Student: How does a small protein grip a helical surface where oily side chains lie among charged ones? It has to cover the former without stranding the latter away from water. The target here is a Fis family transcriptional regulator from Burkholderiaceae, paired with a 94-residue minibinder.

The target sequence is: MVRVAFLRDLSLEGHLALAVLRSGHGTAETMVSLLQMLYLTYFMLGTACPEADVALFREAETVLDSSISAAAQGHGWQVSTEQTVTVGLVASRYDEVLGSVPKYRYIESCDRLCRFFHSAATSPLPDSQLLRRK

The starting binder is: SIRQKMMNHLLNPPTEEDQKIADELLKEVKEAAGGSNNFKDVTKQAWNKFEELRKKISGAKAFMFFFLIMRRLAFQLDVTPQEARASYLEVLNE

Folding the sequences together gives this model.
């Protein structure tokens, strides 16, 4: 099925990006793949998103932002073993959500992601920890 | 910026030329693996190719080609994304 193959490609991208980051070979593009995975998972869950999932997504966002900040300071793209577990839980959640939502919800979520990128907002997540950092 | 890179990623999928290059790189990976059909063996060679590419081209392009190679291998060998991740966690830990 073309739809099944497409979902496998999306899942594979997230899992590969995490492995590349964990190996110390991350780049801005690996972070892009991981942030895309994170925000699409949130958007696809929509208003039914459980608080436990939102909490996980906030934690993972903080992990990825910390890695971006470290790279900006010249320390390379870094993530600890513990932080890898957190982002790995998001990858597993992404796999579940991709397998359970209709195609139109995935498309709507991509559109929301694009709108977020064109906006001035720091994060699409409610009570994002990035909003508390100054 | 990361935000600009994210938008570019969404708007600029791999081109047909990129796909043709990935096909050639896949041949090189399979040859380096000695014709093995073991996903771990071919993953190791794909990882070696990624390391080689990072020295010659941008990290963005290198990761894109690594993904395209791994997608082809996972499809051809009927390996799920989770199995693929497990395989290179093993490769990375050796």

Tutor: All the structures and binding effects we discuss are computed, and none has been tested by experiment. Each mutant is compared with the parent sequence, meaning the best design so far.

Student: What happens with leucine 10 to glycine in the binder's first helix, plus phenylalanine 50 to leucine in its third?

Tutor: That mutant is predicted to bind more weakly, so both swaps are dropped. Leu10 rests against the target's Leu113 and Phe117, whereas glycine only grazes target Gln36. Position 50 has no lasting target contact either way. Losing hydrophobic cover is a plausible cause, and glycine can loosen a helix, but the two swaps aren't separated.

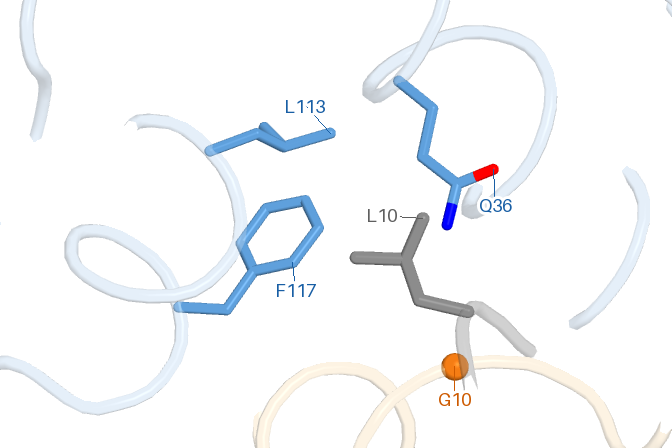
Leucine 10 to glycine, with the old side chain in gray, the new residue in orange, and target Gln36, Leu113 and Phe117 in blue. Here and below, any dashes link polar atoms that lie close in one sampled model; only those that persist from model to model count as bonds in the text.

Student: And arginine 85 to glutamate, in the fifth helix?

Tutor: A large predicted gain, and Glu85 joins the parent sequence. Arginine lies against the target's His15 and hydrogen-bonds to it. Glutamate does the same, while also meeting target Leu18 and Ala19 and forming a salt bridge with target Arg22. Removing a positive charge near that arginine probably helps, as may the new pairing.

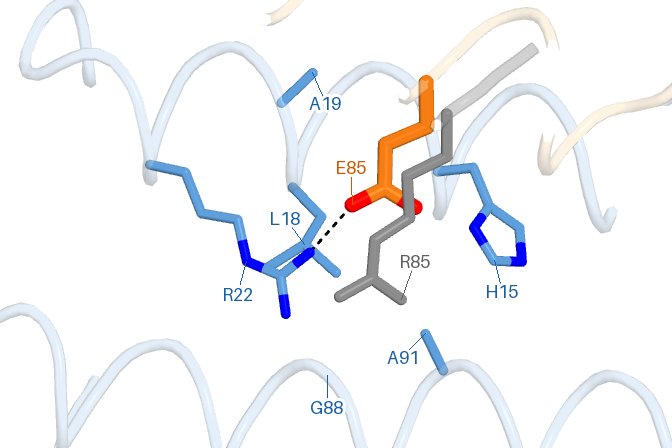
Arginine 85 to glutamate, with target residues including His15, Leu18, Ala19 and Arg22.

Student: How about methionine 6 to tyrosine in the first helix, with phenylalanine 67 to tyrosine in the fourth?

Tutor: It ranks far lower, and neither swap is kept. Met6 nestles among the target's Val32, Leu35, Tyr39 and Phe117; tyrosine trades Leu35 and Tyr39 for Gln36 and Leu113. Binder Tyr67 hydrogen-bonds to the backbone of target Asp9 but leaves target Leu12, and binder His9 loses its hydrogen bond to target Glu13. A rigid ring may fit poorly where methionine can bend, though either swap could be responsible.

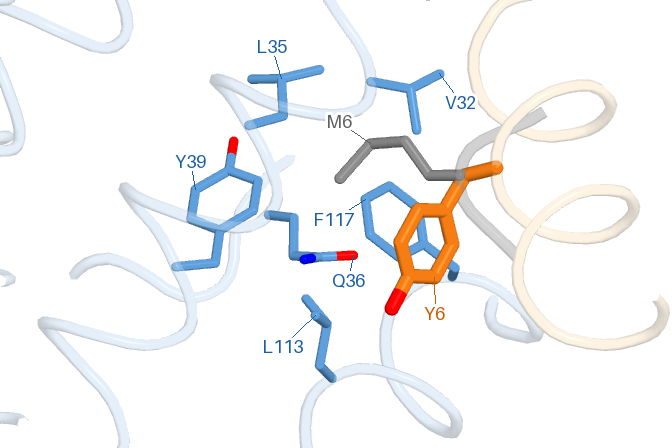
Methionine 6 to tyrosine among target Val32, Leu35, Gln36, Tyr39, Leu113 and Phe117.

Student: What of alanine 60 to glycine and phenylalanine 75 to isoleucine, both in the fourth helix?

Tutor: Together they are predicted to weaken binding, so the parent sequence stays. Position 60 keeps its backbone hydrogen bond to target Glu29, and position 75 loses only a faint touch on target Arg8. These contacts don't explain the loss; glycine might make the helix less stable.

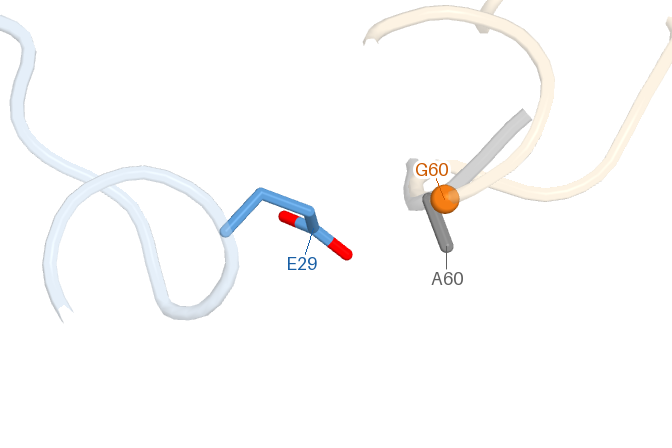
Alanine 60 to glycine beside target Glu29.

Student: What does phenylalanine 67 to isoleucine do?

Tutor: This mutant is predicted to bind more tightly and becomes the parent sequence. The ring lies against target Asp9, Leu12 and Glu13, while isoleucine meets Glu13 and Leu16. Binder Arg71 also shifts its salt bridge from target Asp9 to Glu13 and hydrogen-bonds to the Asp9 backbone. The smaller hydrophobic side chain may suit Leu16 while leaving the arginine room to rearrange.

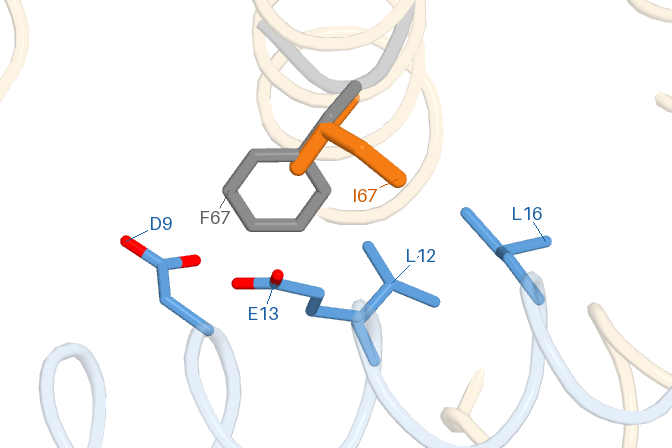
Phenylalanine 67 to isoleucine with target Asp9, Leu12, Glu13 and Leu16.

Student: And phenylalanine 75 to alanine?

Tutor: The ranking is essentially unchanged, and the swap isn't kept. In this parent sequence the ring has no consistent target contact, and alanine merely brushes target Arg8, so the interface seems to need little from this side chain.

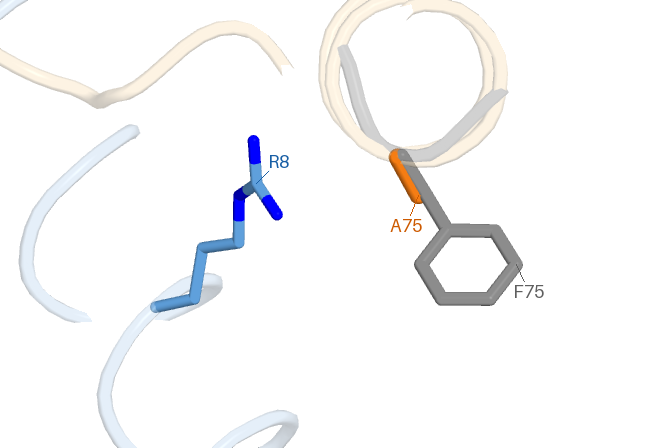
Phenylalanine 75 to alanine near target Arg8.

Student: Suppose we combine methionine 6 to tryptophan with alanine 84 to glutamate, in the fifth helix?

Tutor: That is a large predicted loss, and both are dropped. The mutant can't be placed reliably on the target, so its contacts are unknown. Tryptophan may be too bulky for the hollow that Met6 fills. Alternatively, since Ala84 skims target Leu12 and Leu16, glutamate may put a charge against an oily surface.

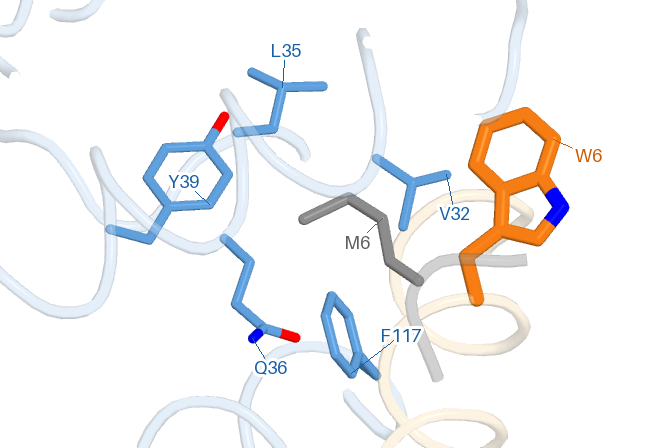
Methionine 6 to tryptophan, overlaid on the parent sequence's pose, with target Val32, Leu35, Gln36, Tyr39 and Phe117.

Student: How does glutamate 85 to leucine fare?

Tutor: It is predicted to bind much more weakly, so Glu85 stays. Leucine still touches target His15 and Ala19, but gives up the His15 hydrogen bond, the Leu18 contact and the Arg22 salt bridge. Binder Pro81 and Gln82 also come off His15, and binder Leu89 leaves target Ser23. The cost may reflect this wider loosening along the fifth helix.

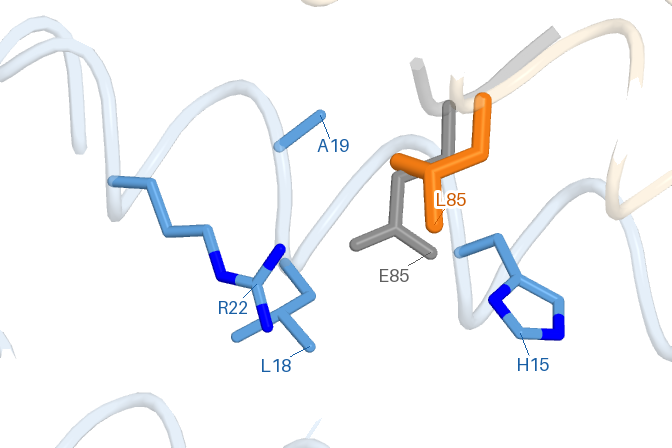
Glutamate 85 to leucine with target His15, Leu18, Ala19 and Arg22.

Student: What about arginine 54 to lysine, in the third helix?

Tutor: Predicted binding hardly moves, and arginine remains. It only grazes target Thr27, and lysine, also positive, finds no regular partner. Binder Trp47 loses contact with target Val20 at no evident cost.

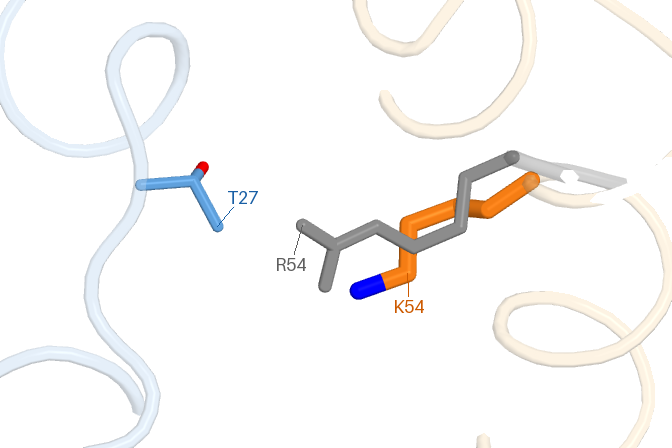
Arginine 54 to lysine near target Thr27.

Student: And glycine 59 to proline, in the fourth helix?

Tutor: It ranks about level with the parent sequence, which stands. Either residue just brushes target Glu29. Binder Ala60 loses its backbone hydrogen bond to that glutamate, and binder Trp47 leaves target Val20, suggesting that neither contact is decisive.

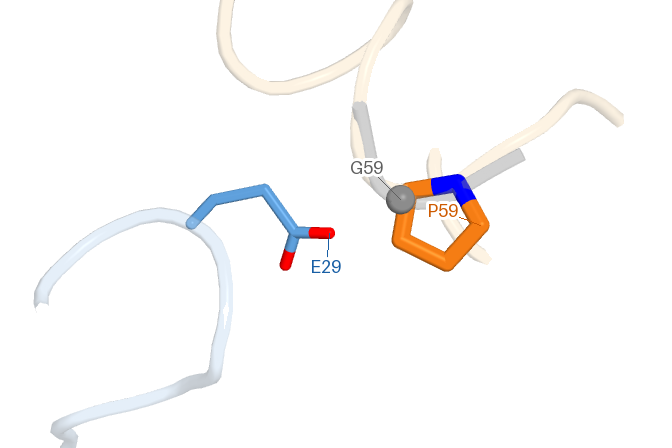
Glycine 59 to proline beside target Glu29.

Student: What comes of phenylalanine 50 to tyrosine together with tyrosine 88 to leucine, in the fifth helix?

Tutor: The pair is predicted to strengthen binding, and both enter the parent sequence. Tyr50 lightly touches target Thr27, where phenylalanine has no lasting contact. Leu88 keeps the old tyrosine's contacts with target Leu16 and Ala19 but loses Val20. A compact aliphatic group may suit that patch, yet the contacts don't clearly explain the gain, and neither swap can be credited alone.

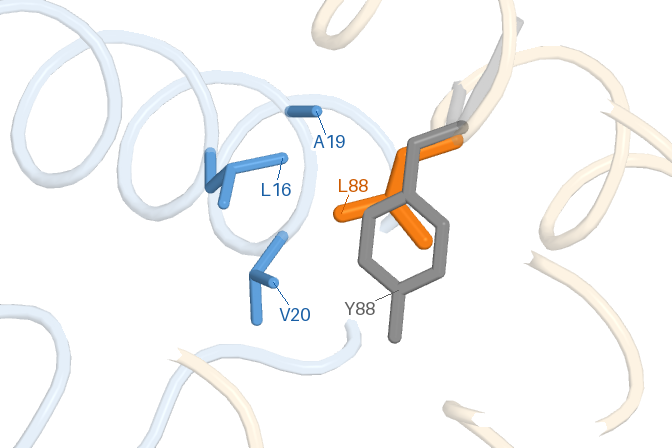
Tyrosine 88 to leucine with target Leu16, Ala19 and Val20.

Student: What does glycine 59 to alanine give?

Tutor: No appreciable predicted change, so glycine stays. Alanine makes the same glancing contact with target Glu29, and the backbone hydrogen bond from binder Ala60 again disappears without a clear penalty.

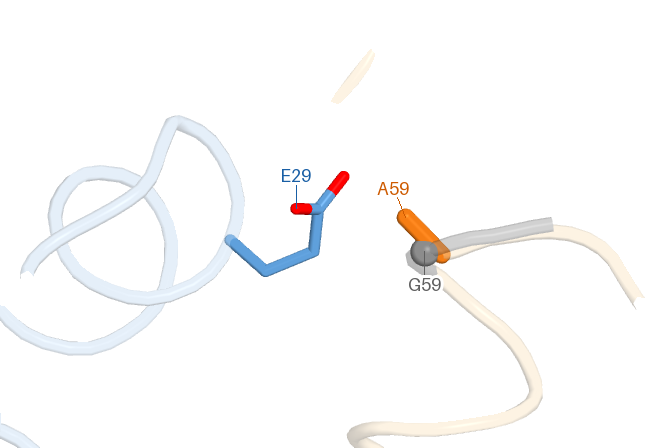
Glycine 59 to alanine beside target Glu29.

Student: How about arginine 54 to lysine combined with leucine 92 to isoleucine, near the binder's C terminus?

Tutor: The mutant ranks about the same, and neither swap is carried forward. Both isomers at 92 sit against target Val20, Ser23 and His25, so the position of the branch seems unimportant. Lysine again loses only the faint touch on target Thr27.

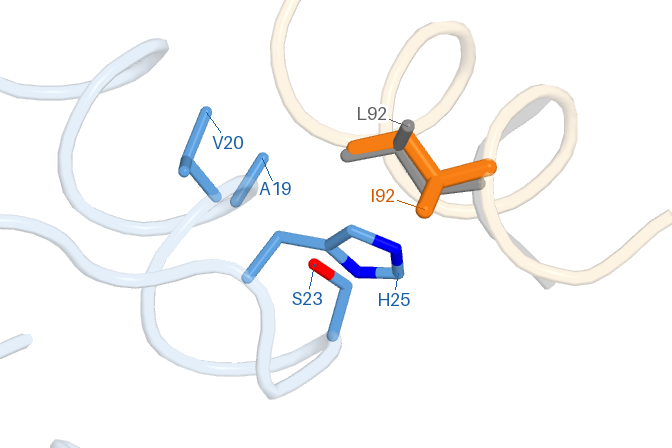
Leucine 92 to isoleucine with target Ala19, Val20, Ser23 and His25.

Student: And alanine 84 to leucine?

Tutor: It is predicted to bind about as tightly, and alanine is retained. Leucine settles onto target Leu12 and Leu16, which alanine hardly reaches. Binder Phe63 and Phe66 also pick up Leu16, while binder Pro81 leaves target Arg8. There appears to be room for a larger hydrophobic group, but added contact need not improve a design.

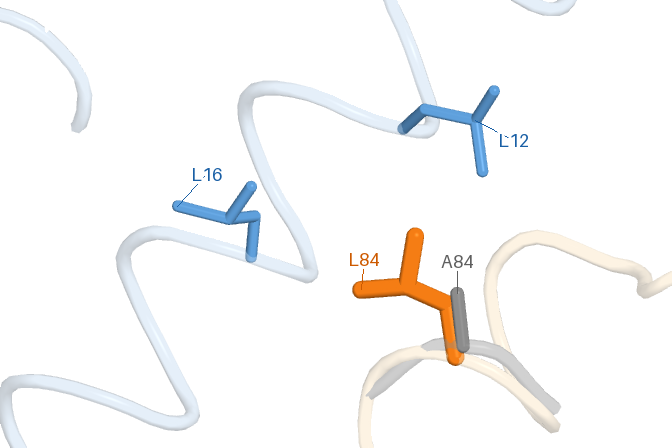
Alanine 84 to leucine with target Leu12 and Leu16.

Student: What happens with proline 81 to threonine, early in the fifth helix?

Tutor: Neither a predicted gain nor a loss, so proline stays. It lies against target Arg8, Ser11, Leu12 and His15. Threonine keeps all but Arg8 and adds a hydrogen bond to Ser11, while binder Gln82 slips off His15. The changes may offset each other, and a new hydrogen bond often just replaces one to water.

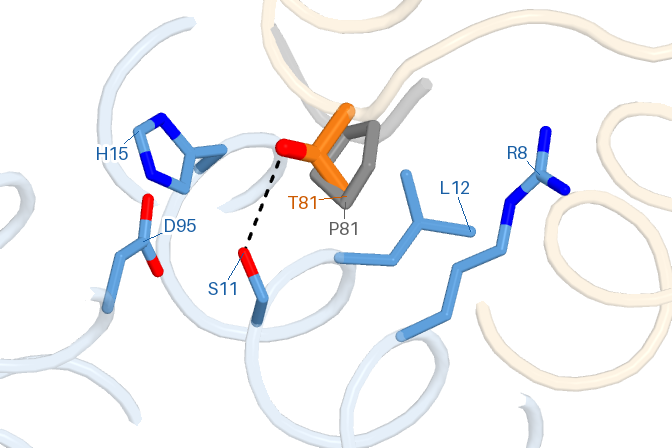
Proline 81 to threonine with target Arg8, Ser11, Leu12, His15 and Asp95.

Student: What does glutamate 85 to leucine do in the present parent sequence?

Tutor: Here it ranks about the same, and Glu85 is kept. Leucine again forfeits the hydrogen bond to target His15 and the salt bridge to target Arg22, and binder Gln82 again leaves His15. This time, however, leucine holds target Leu18 as well as His15 and Ala19, and binder Pro81 and Leu89 keep their contacts. With Tyr50 and Leu88 present, the helix may stay seated without those polar bonds. The salt bridge alone therefore can't explain the earlier loss.

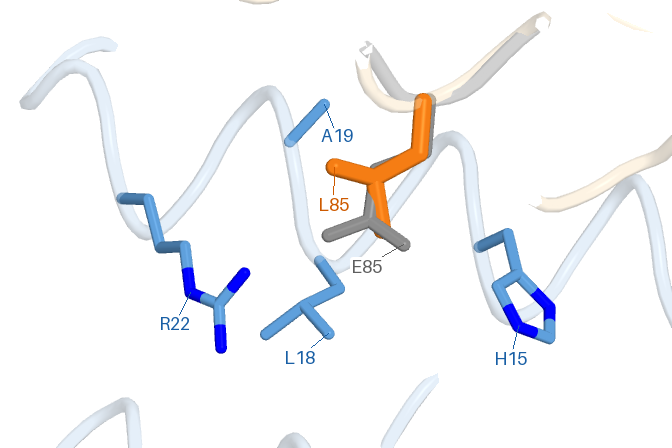
Glutamate 85 to leucine among target His15, Leu18, Ala19 and Arg22.

Student: Which design comes out best overall?

Tutor: The one carrying arginine 85 to glutamate, phenylalanine 67 to isoleucine, phenylalanine 50 to tyrosine and tyrosine 88 to leucine. It ranks far higher than the start, and its interface is predicted with confidence.

Its sequence is: SIRQKMMNHLLNPPTEEDQKIADELLKEVKEAAGGSNNFKDVTKQAWNKYEELRKKISGAKAFMFFILIMRRLAFQLDVTPQEAEASLLEVLNE

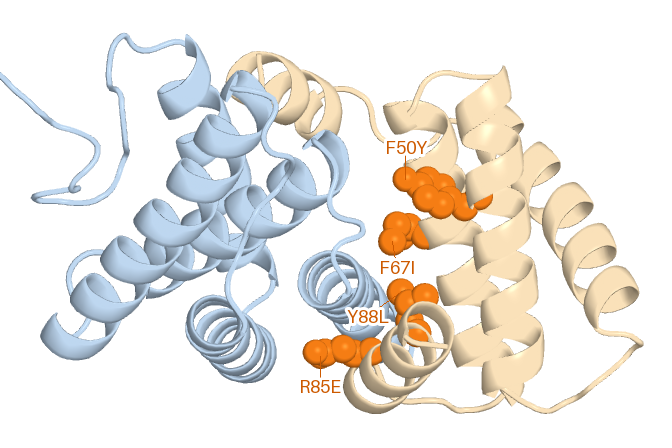
The whole final complex, with the target pale blue, the binder pale orange and side chains that differ from the start as orange spheres.

Student: So what does this target want from a binder?

Tutor: The predictions favor moderately sized hydrophobic side chains bordered by matching polar groups. On the binder's first helix, that means flexible Met6 against target Val32, Leu35 and Tyr39, and Leu10 against target Leu113 and Phe117. Binder Arg3 hydrogen-bonds to the target backbone nearby, though no swap tests it. On the fourth helix, they favor isoleucine over phenylalanine at 67, with binder Arg71 pairing with target Glu13.

On the fifth helix, they favor glutamate at 85, facing target His15 and Arg22, with leucine matching it in only one of two backgrounds. Leu88 over target Leu16 and Ala19 is favored in company with binder Tyr50, and leucine or isoleucine serves at 92. Binder positions 54, 59, 75, 81 and 84 tolerate the single swaps examined.

The predictions argue against arginine at 85. Less certainly, because the evidence comes from paired swaps, they also discourage large rings at 6, glycine at 10 or 60, tyrosine at 67 and a negative charge at 84.